# Fitting an antibody to a helical face of a Spy/CpxP chaperone

How does an antibody grip a surface that is both greasy and charged? Nonpolar side chains gain from being buried, while charged ones give up their water reluctantly and usually need a partner in return. Our site, on a Spy/CpxP family protein refolding chaperone from Bradyrhizobium, set both kinds side by side on a mostly helical surface.

The target sequence, possibly one domain of the protein, was: MLHPAGKQKEALDRLGEATAKGVEGLQAACPNDVPLTPVGRLEAMQHRLEAMLQAAKLVEPALDEFYATLSSEQKARFNTLQQRAGS

The starting antibody Fv was: VH: QVQLQQSGGGSVKPGGSLKLSCSASGFPVQYYLMSWVRQTPEKRLEWVASMNLFGIIFYPDTVKGRFTISRDTVKNIVYLQMSSLRSEDTAMYYCVRFYGSDRYWGQGTTVTVSS VL: DVLLTQTPLSLPVSLGEQASISCRSSQSLLSDRGNTYLEWYLQKPGQSPKLLIYKASNRASGVPDRFSGSGSGTDFTLKISRVEAEDLGIYYCFQDFDYPLTFGGGTKLEIK

Here is the predicted structure of the unmutated complex.
């Protein structure tokens, strides 16, 4: 399907690195203990949402950069692959 | 803590098949560049397969059509299905995680192909 | 394909001496973004390879500062300023600039 070289390979690898870093941030935001109070549970939820936002901020520009390296045919194939990976 | 535990090696005759397993803990395999690298008896290192976060798969020409990398994201295992094995495929096979904060290598699994 | 050629194949040294290992690439490993996709690994006896240097000159986490990498483009050098017994083993350079991913042939660092 894709045989990336040069700029496209580098962009794909940068996207993979950004995604891995985002996942590591999400794992670090997972609480070990369930908070006992409603305010504590809300604060824990806030921390998870902040980690999700930071992951999106890392990944989105790398994804944009990679997508821009694709031809129209590659974009069509990649959109299909992304849908299957997401399901 | 990140660990890669390998299994599935052994001895086979030329033309045979083996399936190697790499059980990962401490991280989800689907978000990394999971790879197989082999070390020949002469101590040369050769990359043989990679699968990235989108399920895009890469092979060198030396194994293309004979080796298949796959993964089970529920069990968190990466596989290498090897078919049509040749004597030159004799090696120690390593499972390797690229991307992320560091490089992680499994302990290695020996594959021997001989008459 | 990117061919990596390491020299020497064997490097006998005395403890405490400097060691220098060369890796030469058949094509430039420098990207348009300015990154150089050359790594160095050490495989100690009975162990899996371990990353020492990434992007030609950056030490991986936990790697002592007596290890240094240099070079760009096609010519790369790994230096060990003061060899210790724990440094013995086989050193490999590796490129992930282009597919197929390739390793150098290895350099065995051993005691005189």
């Amino acid at each position: 399907m894709l045989h990336p070289a040069g700029k496209q390979k580098e962009a794909l690898d940068r996207l993979g690195e950004a995604t891995a870093k985002g996942v590591e941030g999400l794992q670090a935001a997972c609480p070990n203990d369930v908070p006992l109070t409603p305010v504590g549970r809300l604060e824990a939820m806030q921390h998870r949402l902040e980690a999700m936002l930071q992951a999106a901020k890392l990944v989105e520009p790398a994804l944009d950069e990679f997508y821009a390296t694709l031809s129209s045919e590659q974009k069509a194939r990649f959109n299909t692959l992304q849908q299957r990976a997401g399901s | 803590q990140v660990q890669l535990q390998q299994s599935g090696g052994g001895s086979v005759k030329p033309g045979g098949s083996l399936k190697l397993s790499c059980s990962a803990s401490g991280f989800p395999v689907q978000y990394y560049l999971m790879s197989w690298v082999r070390q020949t008896p002469e101590k040369r290192l050769e990359w043989v397969a990679s699968m990235n976060l989108f399920g895009i798969i890469f092979y060198p020409d030396t194994v293309k059509g004979r080796f298949t990398i796959s993964r089970d994201t529920v069990k968190n295992i990466v596989y290498l299905q090897m078919s049509s094995l040749r004597s030159e495929d004799t090696a120690m096979y390593y499972c390797v995680r690229f991307y992320g904060s560091d490089r992680y290598w499994g302990q290695g699994t020996t594959v021997t192909v001989s008459s | 394909d990117v061919l990596l050629t390491q020299t020497p194949l064997s490097l006998p040294v005395s403890l405490g001496e400097q060691a220098s290992i060369s890796c030469r690439s058949s094509q430039s490993l420098l990207s348009d973004r300015g990154n150089t996709y050359l790594e160095w690994y050490l495989q100690k006896p009975g162990q899996s390879p371990k990353l020492l240097i990434y992007k030609a000159s950056n030490r991986a986490s936990g790697v002592p500062d007596r290890f240094s990498g240099s070079g760009s483009g096609t010519d790369f050098t790994l230096k060990i300023s003061r060899v210790e017994a724990e440094d013995l083993g086989i050193y490999y350079c590796f490129q992930d600039f282009d597919y197929p991913l390739t390793f150098g042939g290895g350099t065995k660092l051993e005691i005189k």

Every structure and binding outcome here came from computational prediction, and none was measured. Antibody residues carry the label VH or VL, and unlabelled residues belong to the target. Numbering runs sequentially along each chain, without an antibody scheme.

At the start, the heavy chain covered nonpolar residues such as L12, L15, V23 and F78, while the light chain faced charged ones, including K7, K9, E10 and R14. A script chose the substitutions and applied them to the best design so far, which we will call the baseline.

## The heavy-chain loops along the helix

We begin with VH N52H in CDR-H2, where the asparagine only grazed target L12. The substitution was predicted to boost binding, and this design became the baseline. The histidine settled against L12, while VH F54 gave up its own contact there. The larger, flat ring probably reached the leucine more effectively than the amide had.

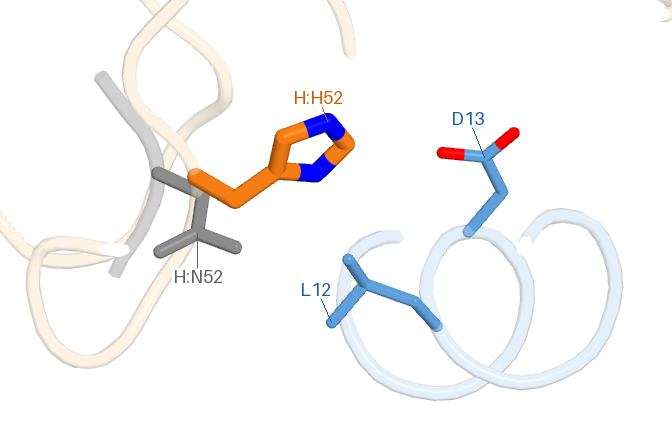
VH N52H is shown near target L12 and D13, with the old side chain in gray, the new one in orange and target residues in blue. Here and below, any dashes link polar atoms that lie close in one sampled model; the discussion ignores those that don't recur across predictions.

The next design combined VH Y31F/L53V/Y99V with VL S31R. VH Y31 had rested on T19 and V23, and VH L53 on L15, G16 and T19. VH Y99 had lain over D13, G16 and E17, hydrogen bonding to D13, and VL S31 had hydrogen bonded to E10. Predicted affinity increased, and all four substitutions were carried forward.

VH F31 and VH V53 kept their predecessors' partners, VH V99 moved to A20, and VL R31 lay against G6 and E10. Hydrogen bonds appeared from VH H52 to D13 and from the VH F54 backbone to Q82, while those from VH G100 to E17 and VL N35 to E10 disappeared. Removing VH Y99 may have freed D13 for the histidine, but no single substitution could take the credit.

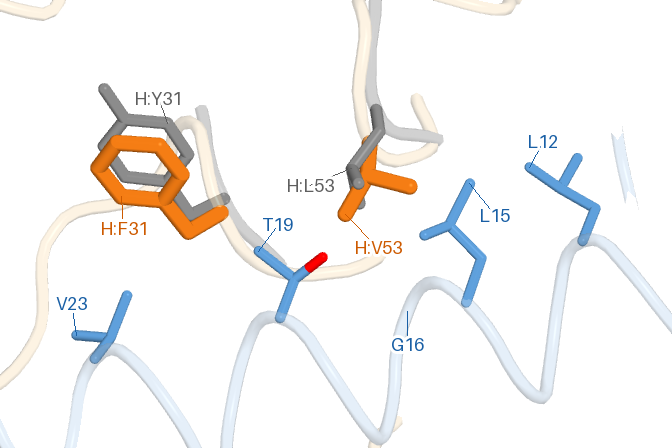
VH Y31F/L53V is shown with target L12, L15, G16, T19 and V23.

## The light-chain loops and CDR-H3

VL P100T replaced a CDR-L3 proline that had no lasting contact with the target. This design was predicted to bind worse. The threonine made no lasting contact either, but VL Y99 picked up L12 and a hydrogen bond to D13, while VH H52 lost its bond to D13 and other CDR-H2 contacts loosened. Proline restricts the backbone, so it may have been holding its neighbors in position.

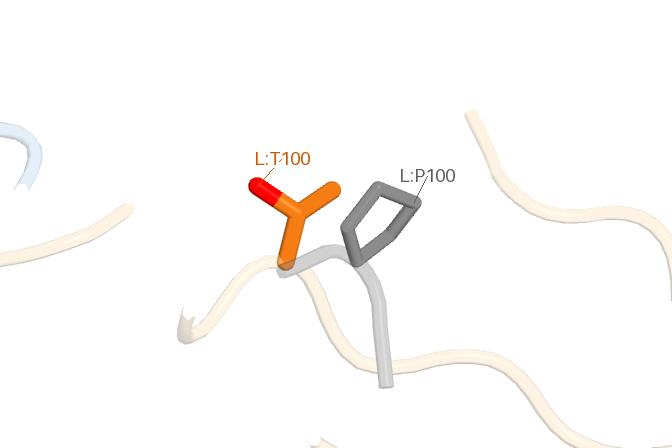
VL P100T is shown, with no target residue near enough to draw.

VL R33Q exchanged an arginine that sat close to another positive charge, target R14. Predicted affinity was essentially unchanged, and the baseline stayed. The glutamine only brushed E10 and R14. Either the repulsion had cost little, or relieving it was offset by losing attraction to nearby acidic residues.

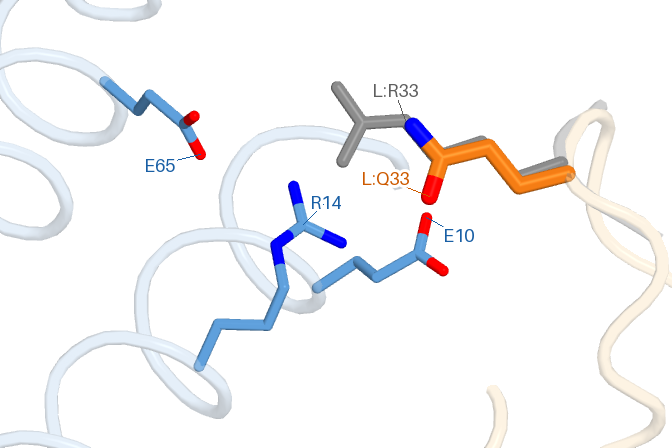
VL R33Q is shown with target E10, R14 and E65.

Then came VH P28Y/V99Y with VL R33K/Y99Q. VH P28 had touched V23, VH V99 had touched A20, VL R33 had been near R14, and VL Y99 had leaned on K9. Predicted affinity decreased sharply.

VH Y28 found no steady partner, while the restored VH Y99 regained D13, G16 and E17. VL K33 skimmed R14, VL Q99 stayed against K9, and VL Y37 came away from E10. Giving up the nonpolar contacts at A20 and V23 may have contributed, although the four effects could not be separated.

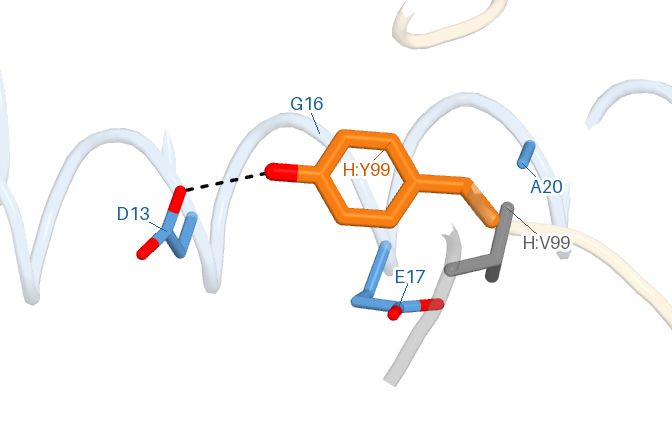
VH V99Y is shown with target D13, G16, E17 and A20.

VH V99L lengthened the side chain resting on A20 by one carbon. The design was predicted to bind about as well as the baseline, so valine remained. Leucine reached both E17 and A20, while VL D98 lost a hydrogen bond to the backbone of G6. There appeared to be room for either aliphatic residue, with no clear reward for extra reach.

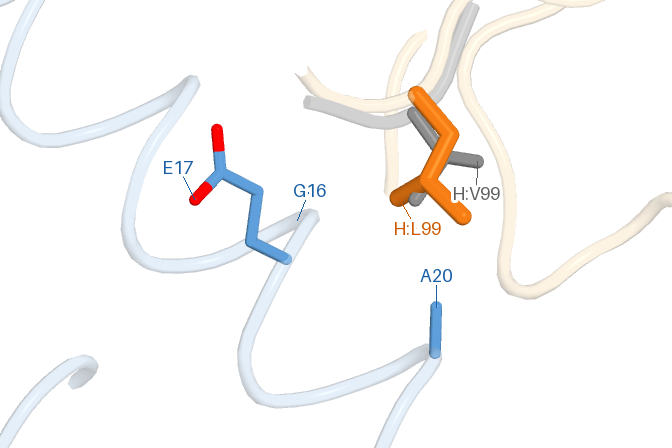
VH V99L is shown with target G16, E17 and A20.

## Around target K9, E10, L12 and D13

VH H52V replaced the histidine that lay on L12 and hydrogen bonded to D13. It was predicted to diminish binding greatly. Valine still touched L12 but had no polar group to offer D13, and the contacts of VH I56 with P4 and VH V99 with A20 also went. Nonpolar contact with the leucine was apparently not enough.

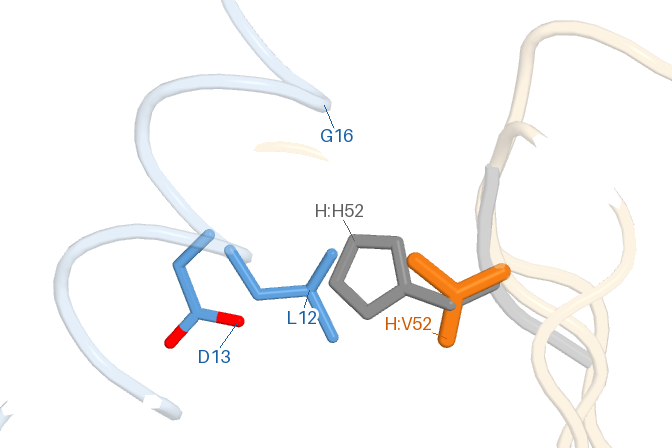
VH H52V is shown with target L12, D13 and G16.

In VL Y99R, the outgoing tyrosine had been lying against K9. Predicted affinity decreased. Arginine kept that contact, but packing was lost elsewhere, at H3, P4 and E10. An aromatic ring can accommodate both the hydrocarbon stem and the charge of a lysine, so a positive side chain was plausibly a poorer neighbor.

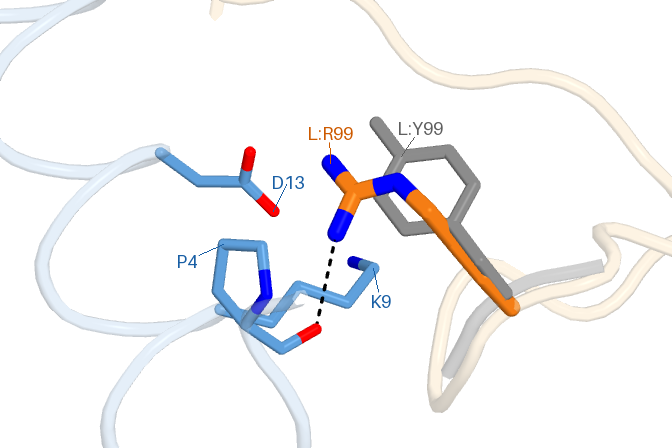
VL Y99R is shown with target P4, K9 and D13.

VH H52W put a larger ring in place of the histidine that spanned L12 and D13. This design was predicted to bind far worse. Tryptophan pressed against L12, D13 and G16, but made no hydrogen bond to D13. VH V53 left G16, VH I56 left P4, and the VH G26 backbone lost its bond to Q27. The bulk probably displaced the surrounding loops, so that one residue touched more while the whole interface fitted less well.

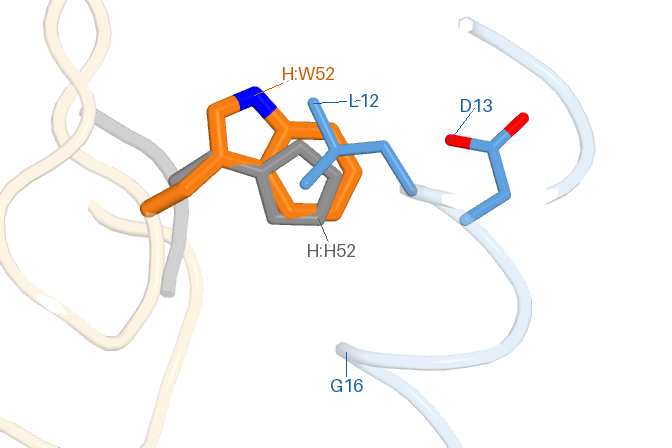
VH H52W is shown with target L12, D13 and G16.

Another design joined VH I56G to VL Y37L/F97Y/L101E. VH I56 had nestled among L2, P4, L12, F66 and F78. VL Y37 had rested on E10 and hydrogen bonded to it, and VL F97 and VL L101 had only skirted K9. Together the substitutions were predicted to diminish binding severely.

VH G56 and VL L37 had no persistent contacts, VL Y97 remained at the edge of K9, and VH F54 lost L63. VL E101 formed a salt bridge with K9, which did not make up the difference. Withdrawing the isoleucine from its hydrophobic cluster was a plausible cause, though it was not tested alone.

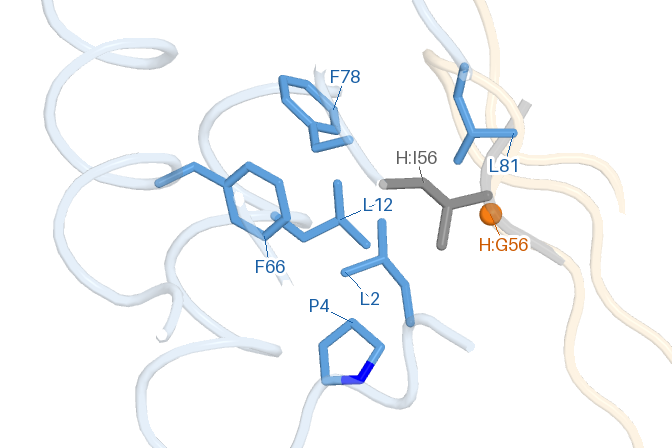
VH I56G is shown with target L2, P4, L12, F66, F78 and L81.

VL Y37L was then made by itself, removing the tyrosine's packing and hydrogen bond at E10. Predicted affinity held about level, and the baseline was retained. Leucine did not engage the target, but VL R31 formed a salt bridge with E10, perhaps compensating. The preceding drop therefore probably arose from the other substitutions or from their combination with this one.

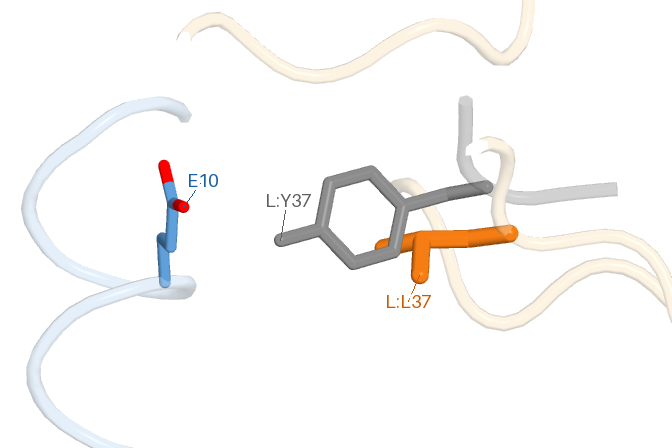
VL Y37L is shown with target E10.

VH H52N returned the histidine on L12 and D13 to the original asparagine. Predicted affinity decreased steeply. Asparagine scarcely reached L12 and made no bond to D13, and CDR-H1 lost contacts with T19, V23 and Q27. Taken with valine and tryptophan, this suggested that the position needed packing, a well-placed hydrogen bonding group and moderate size all at once.

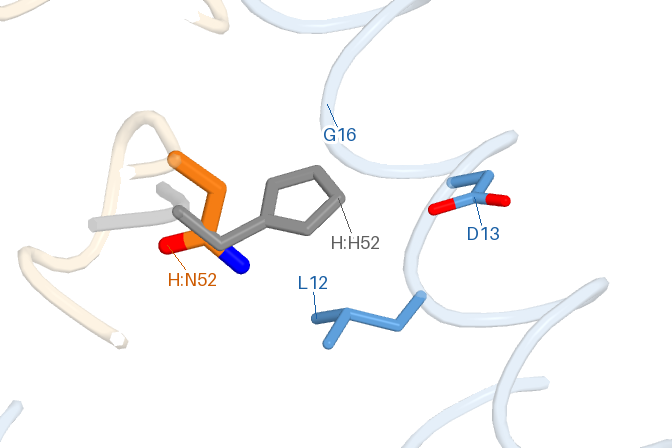
VH H52N is shown with target L12, D13 and G16.

## The target's C-terminal tail and the CDR-H1 edge

VH G55K added a side chain to CDR-H2 where glycine had made only glancing contact with L81. This design was predicted to bind better and became the baseline. The lysine lay along L81 and hydrogen bonded to the backbone of R84 and G86, while the framework residue VH R71 engaged S87. Lysine probably suited the spot because its hydrocarbon stem could cover the leucine while its amino group reached carbonyls in the tail.

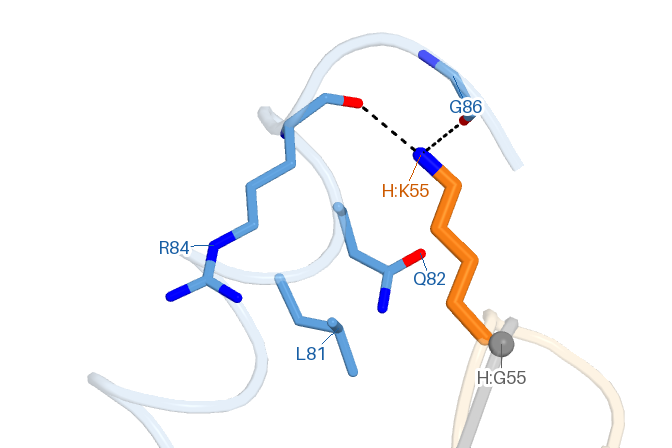
VH G55K is shown with target L81, Q82, R84 and G86.

Next was VH P28A/F31I/L33N with VL F97V. VH P28 had sat on V23 and VH F31 on T19 and V23, whereas VH L33 had no regular partner and VL F97 just brushed K9. The design was predicted to bind much worse.

VH I31 kept T19 and V23, but VH A28 lost contact, VH N33 gained none, and VL V97 only grazed G6 and K9. Hydrogen bonds to D13, Q27 and R84 vanished elsewhere. Altered support for the loops might explain such scattered losses, but the contacts did not identify a culprit.

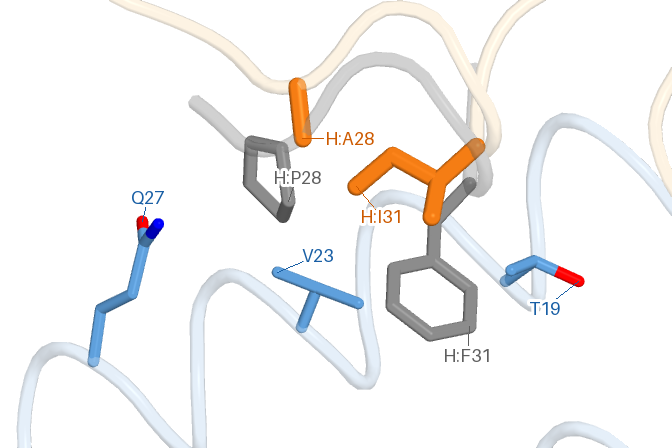
VH P28A/F31I is shown with target T19, V23 and Q27.

## CDR-L1 and CDR-H2

VL Y37F removed only the hydroxyl from the tyrosine that touched and hydrogen bonded to E10. Predicted binding hardly changed, and tyrosine stayed in the baseline. Phenylalanine kept the packing without the bond. As with leucine, the hydrogen bond appeared dispensable.

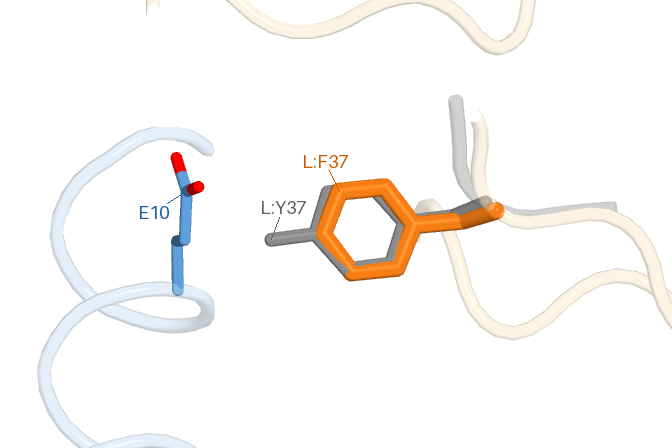
VL Y37F is shown with target E10.

VH H52Y/F54Y/K55S arrived together with VL Y37A. VH H52 had held L12 and D13, and VH F54 had fitted against L15, L63, F78 and Q82. VH K55 had engaged L81 and the tail, and VL Y37 had met E10. Predicted affinity decreased by a wide margin.

VH Y52 preserved both the L12 contact and the D13 hydrogen bond. VH Y54 kept its packing but lost the backbone bond to Q82, VH S55 hardly reached S87, and VL A37 had no stable contact. Losing the tail or crowding CDR-H2 could each have mattered, and a bond to D13 was evidently no guarantee.

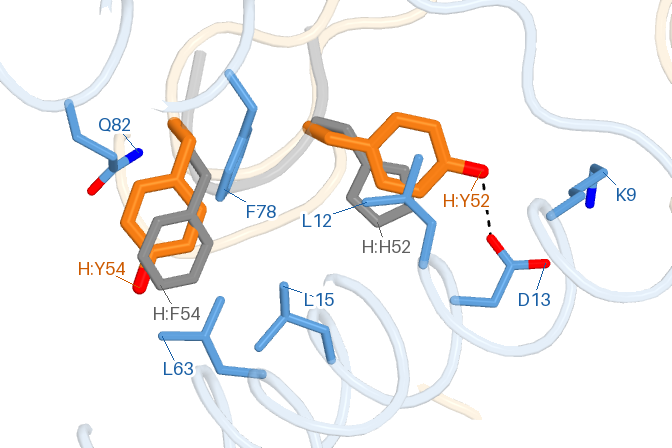
VH H52Y/F54Y is shown with target K9, L12, D13, L15, L63, F78 and Q82.

The following design paired VH H52N/K55G with VL R31S/R33S. The heavy-chain residues had held L12, D13, L81 and the tail. VL R31 had lain against G6 and E10, and in this baseline VL R33 touched E10 and R14 and formed a salt bridge with E65. The combination was predicted to diminish binding greatly.

Both serines hydrogen bonded to E10, and VL S33 also to R14. However, VH N52 only skimmed L12, VH G55 let go of the target, and CDR-H1 loosened. VH H52N alone had already caused a large predicted loss, so the serines could not be judged from this result.

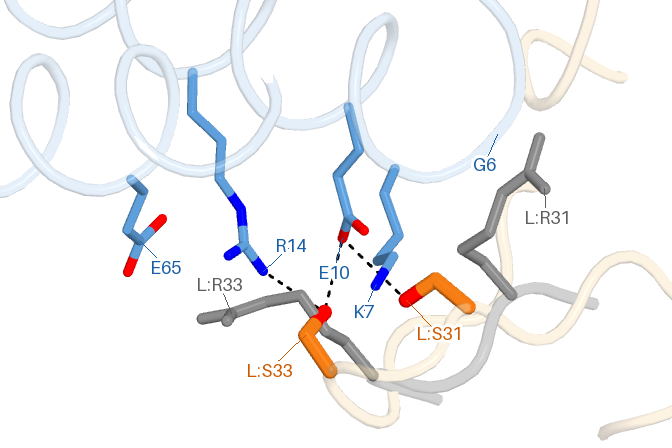
VL R31S/R33S is shown with target G6, K7, E10, R14 and E65.

VH V53L was combined with VL R31S/R33Y/D98T. VH V53 had covered L15, G16 and T19, the two arginines had spanned G6, E10, R14 and E65, and VL D98 had bonded to the G6 backbone. This design was predicted to bind far worse.

VH L53 lost G16, VL S31 bonded to E10, VL Y33 rested on K7 and E10, and VL T98 merely brushed A5 and K9. VH H52 lost its bond to D13, and VH F54 lost L15 and its bond to Q82. The longer leucine may have shifted CDR-H2, although the light-chain changes could equally have been responsible.

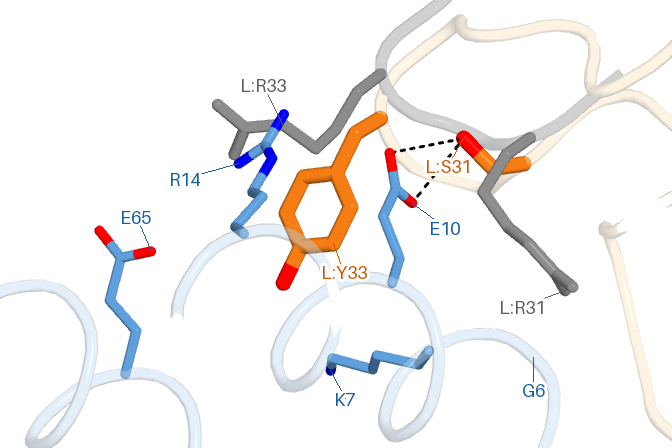
VL R31S/R33Y is shown with target G6, K7, E10, R14 and E65.

## The interface as a whole

The best design overall was the one that introduced VH G55K. It carried VH Y31F/N52H/L53V/G55K/Y99V and VL S31R, and was predicted to bind far better than the starting antibody, with a confidently modelled interface.

Its sequence was: VH: QVQLQQSGGGSVKPGGSLKLSCSASGFPVQFYLMSWVRQTPEKRLEWVASMHVFKIIFYPDTVKGRFTISRDTVKNIVYLQMSSLRSEDTAMYYCVRFVGSDRYWGQGTTVTVSS VL: DVLLTQTPLSLPVSLGEQASISCRSSQSLLRDRGNTYLEWYLQKPGQSPKLLIYKASNRASGVPDRFSGSGSGTDFTLKISRVEAEDLGIYYCFQDFDYPLTFGGGTKLEIK

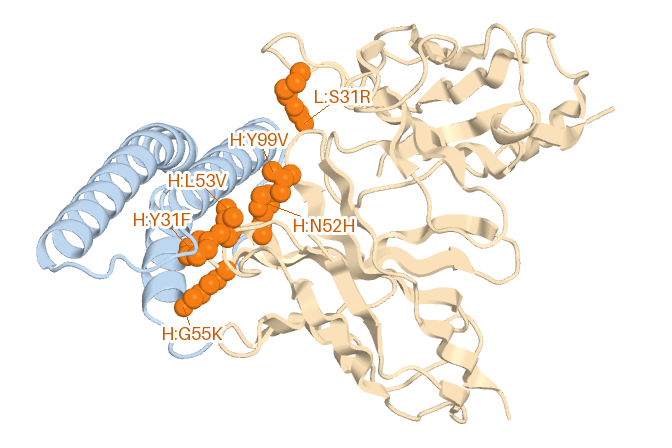
The whole final complex is shown with the target in pale blue, the antibody in pale orange and side chains that differ from the start as orange spheres.

So what did this target want? Above all, the predictions favored a closely fitted CDR-H2. Single substitutions supported histidine at VH 52, against L12 and D13, and lysine at VH 55, reaching over L81 to the tail backbone. Around them, VH V53, VH F54, VH I56 and VH F58 supplied nonpolar packing, as did VH P28 and VH F31 near V23, although their individual worth was not isolated. Valine or leucine served at VH 99, over A20.

On the light chain, the predictions preferred tyrosine to arginine at VL 99, beside K9, and proline to threonine at VL 100. The region around E10 was more forgiving, accepting glutamine at VL 33 and leucine or phenylalanine at VL 37.

The predictions argued against asparagine, valine or tryptophan at VH 52 and, less directly, against stripping the side chain from VH 56 or replacing the proline at VH 28. They favored a binder that kept its hydrophobic packing and loop shape intact, with polar groups placed to reach D13 and the tail without disturbing either.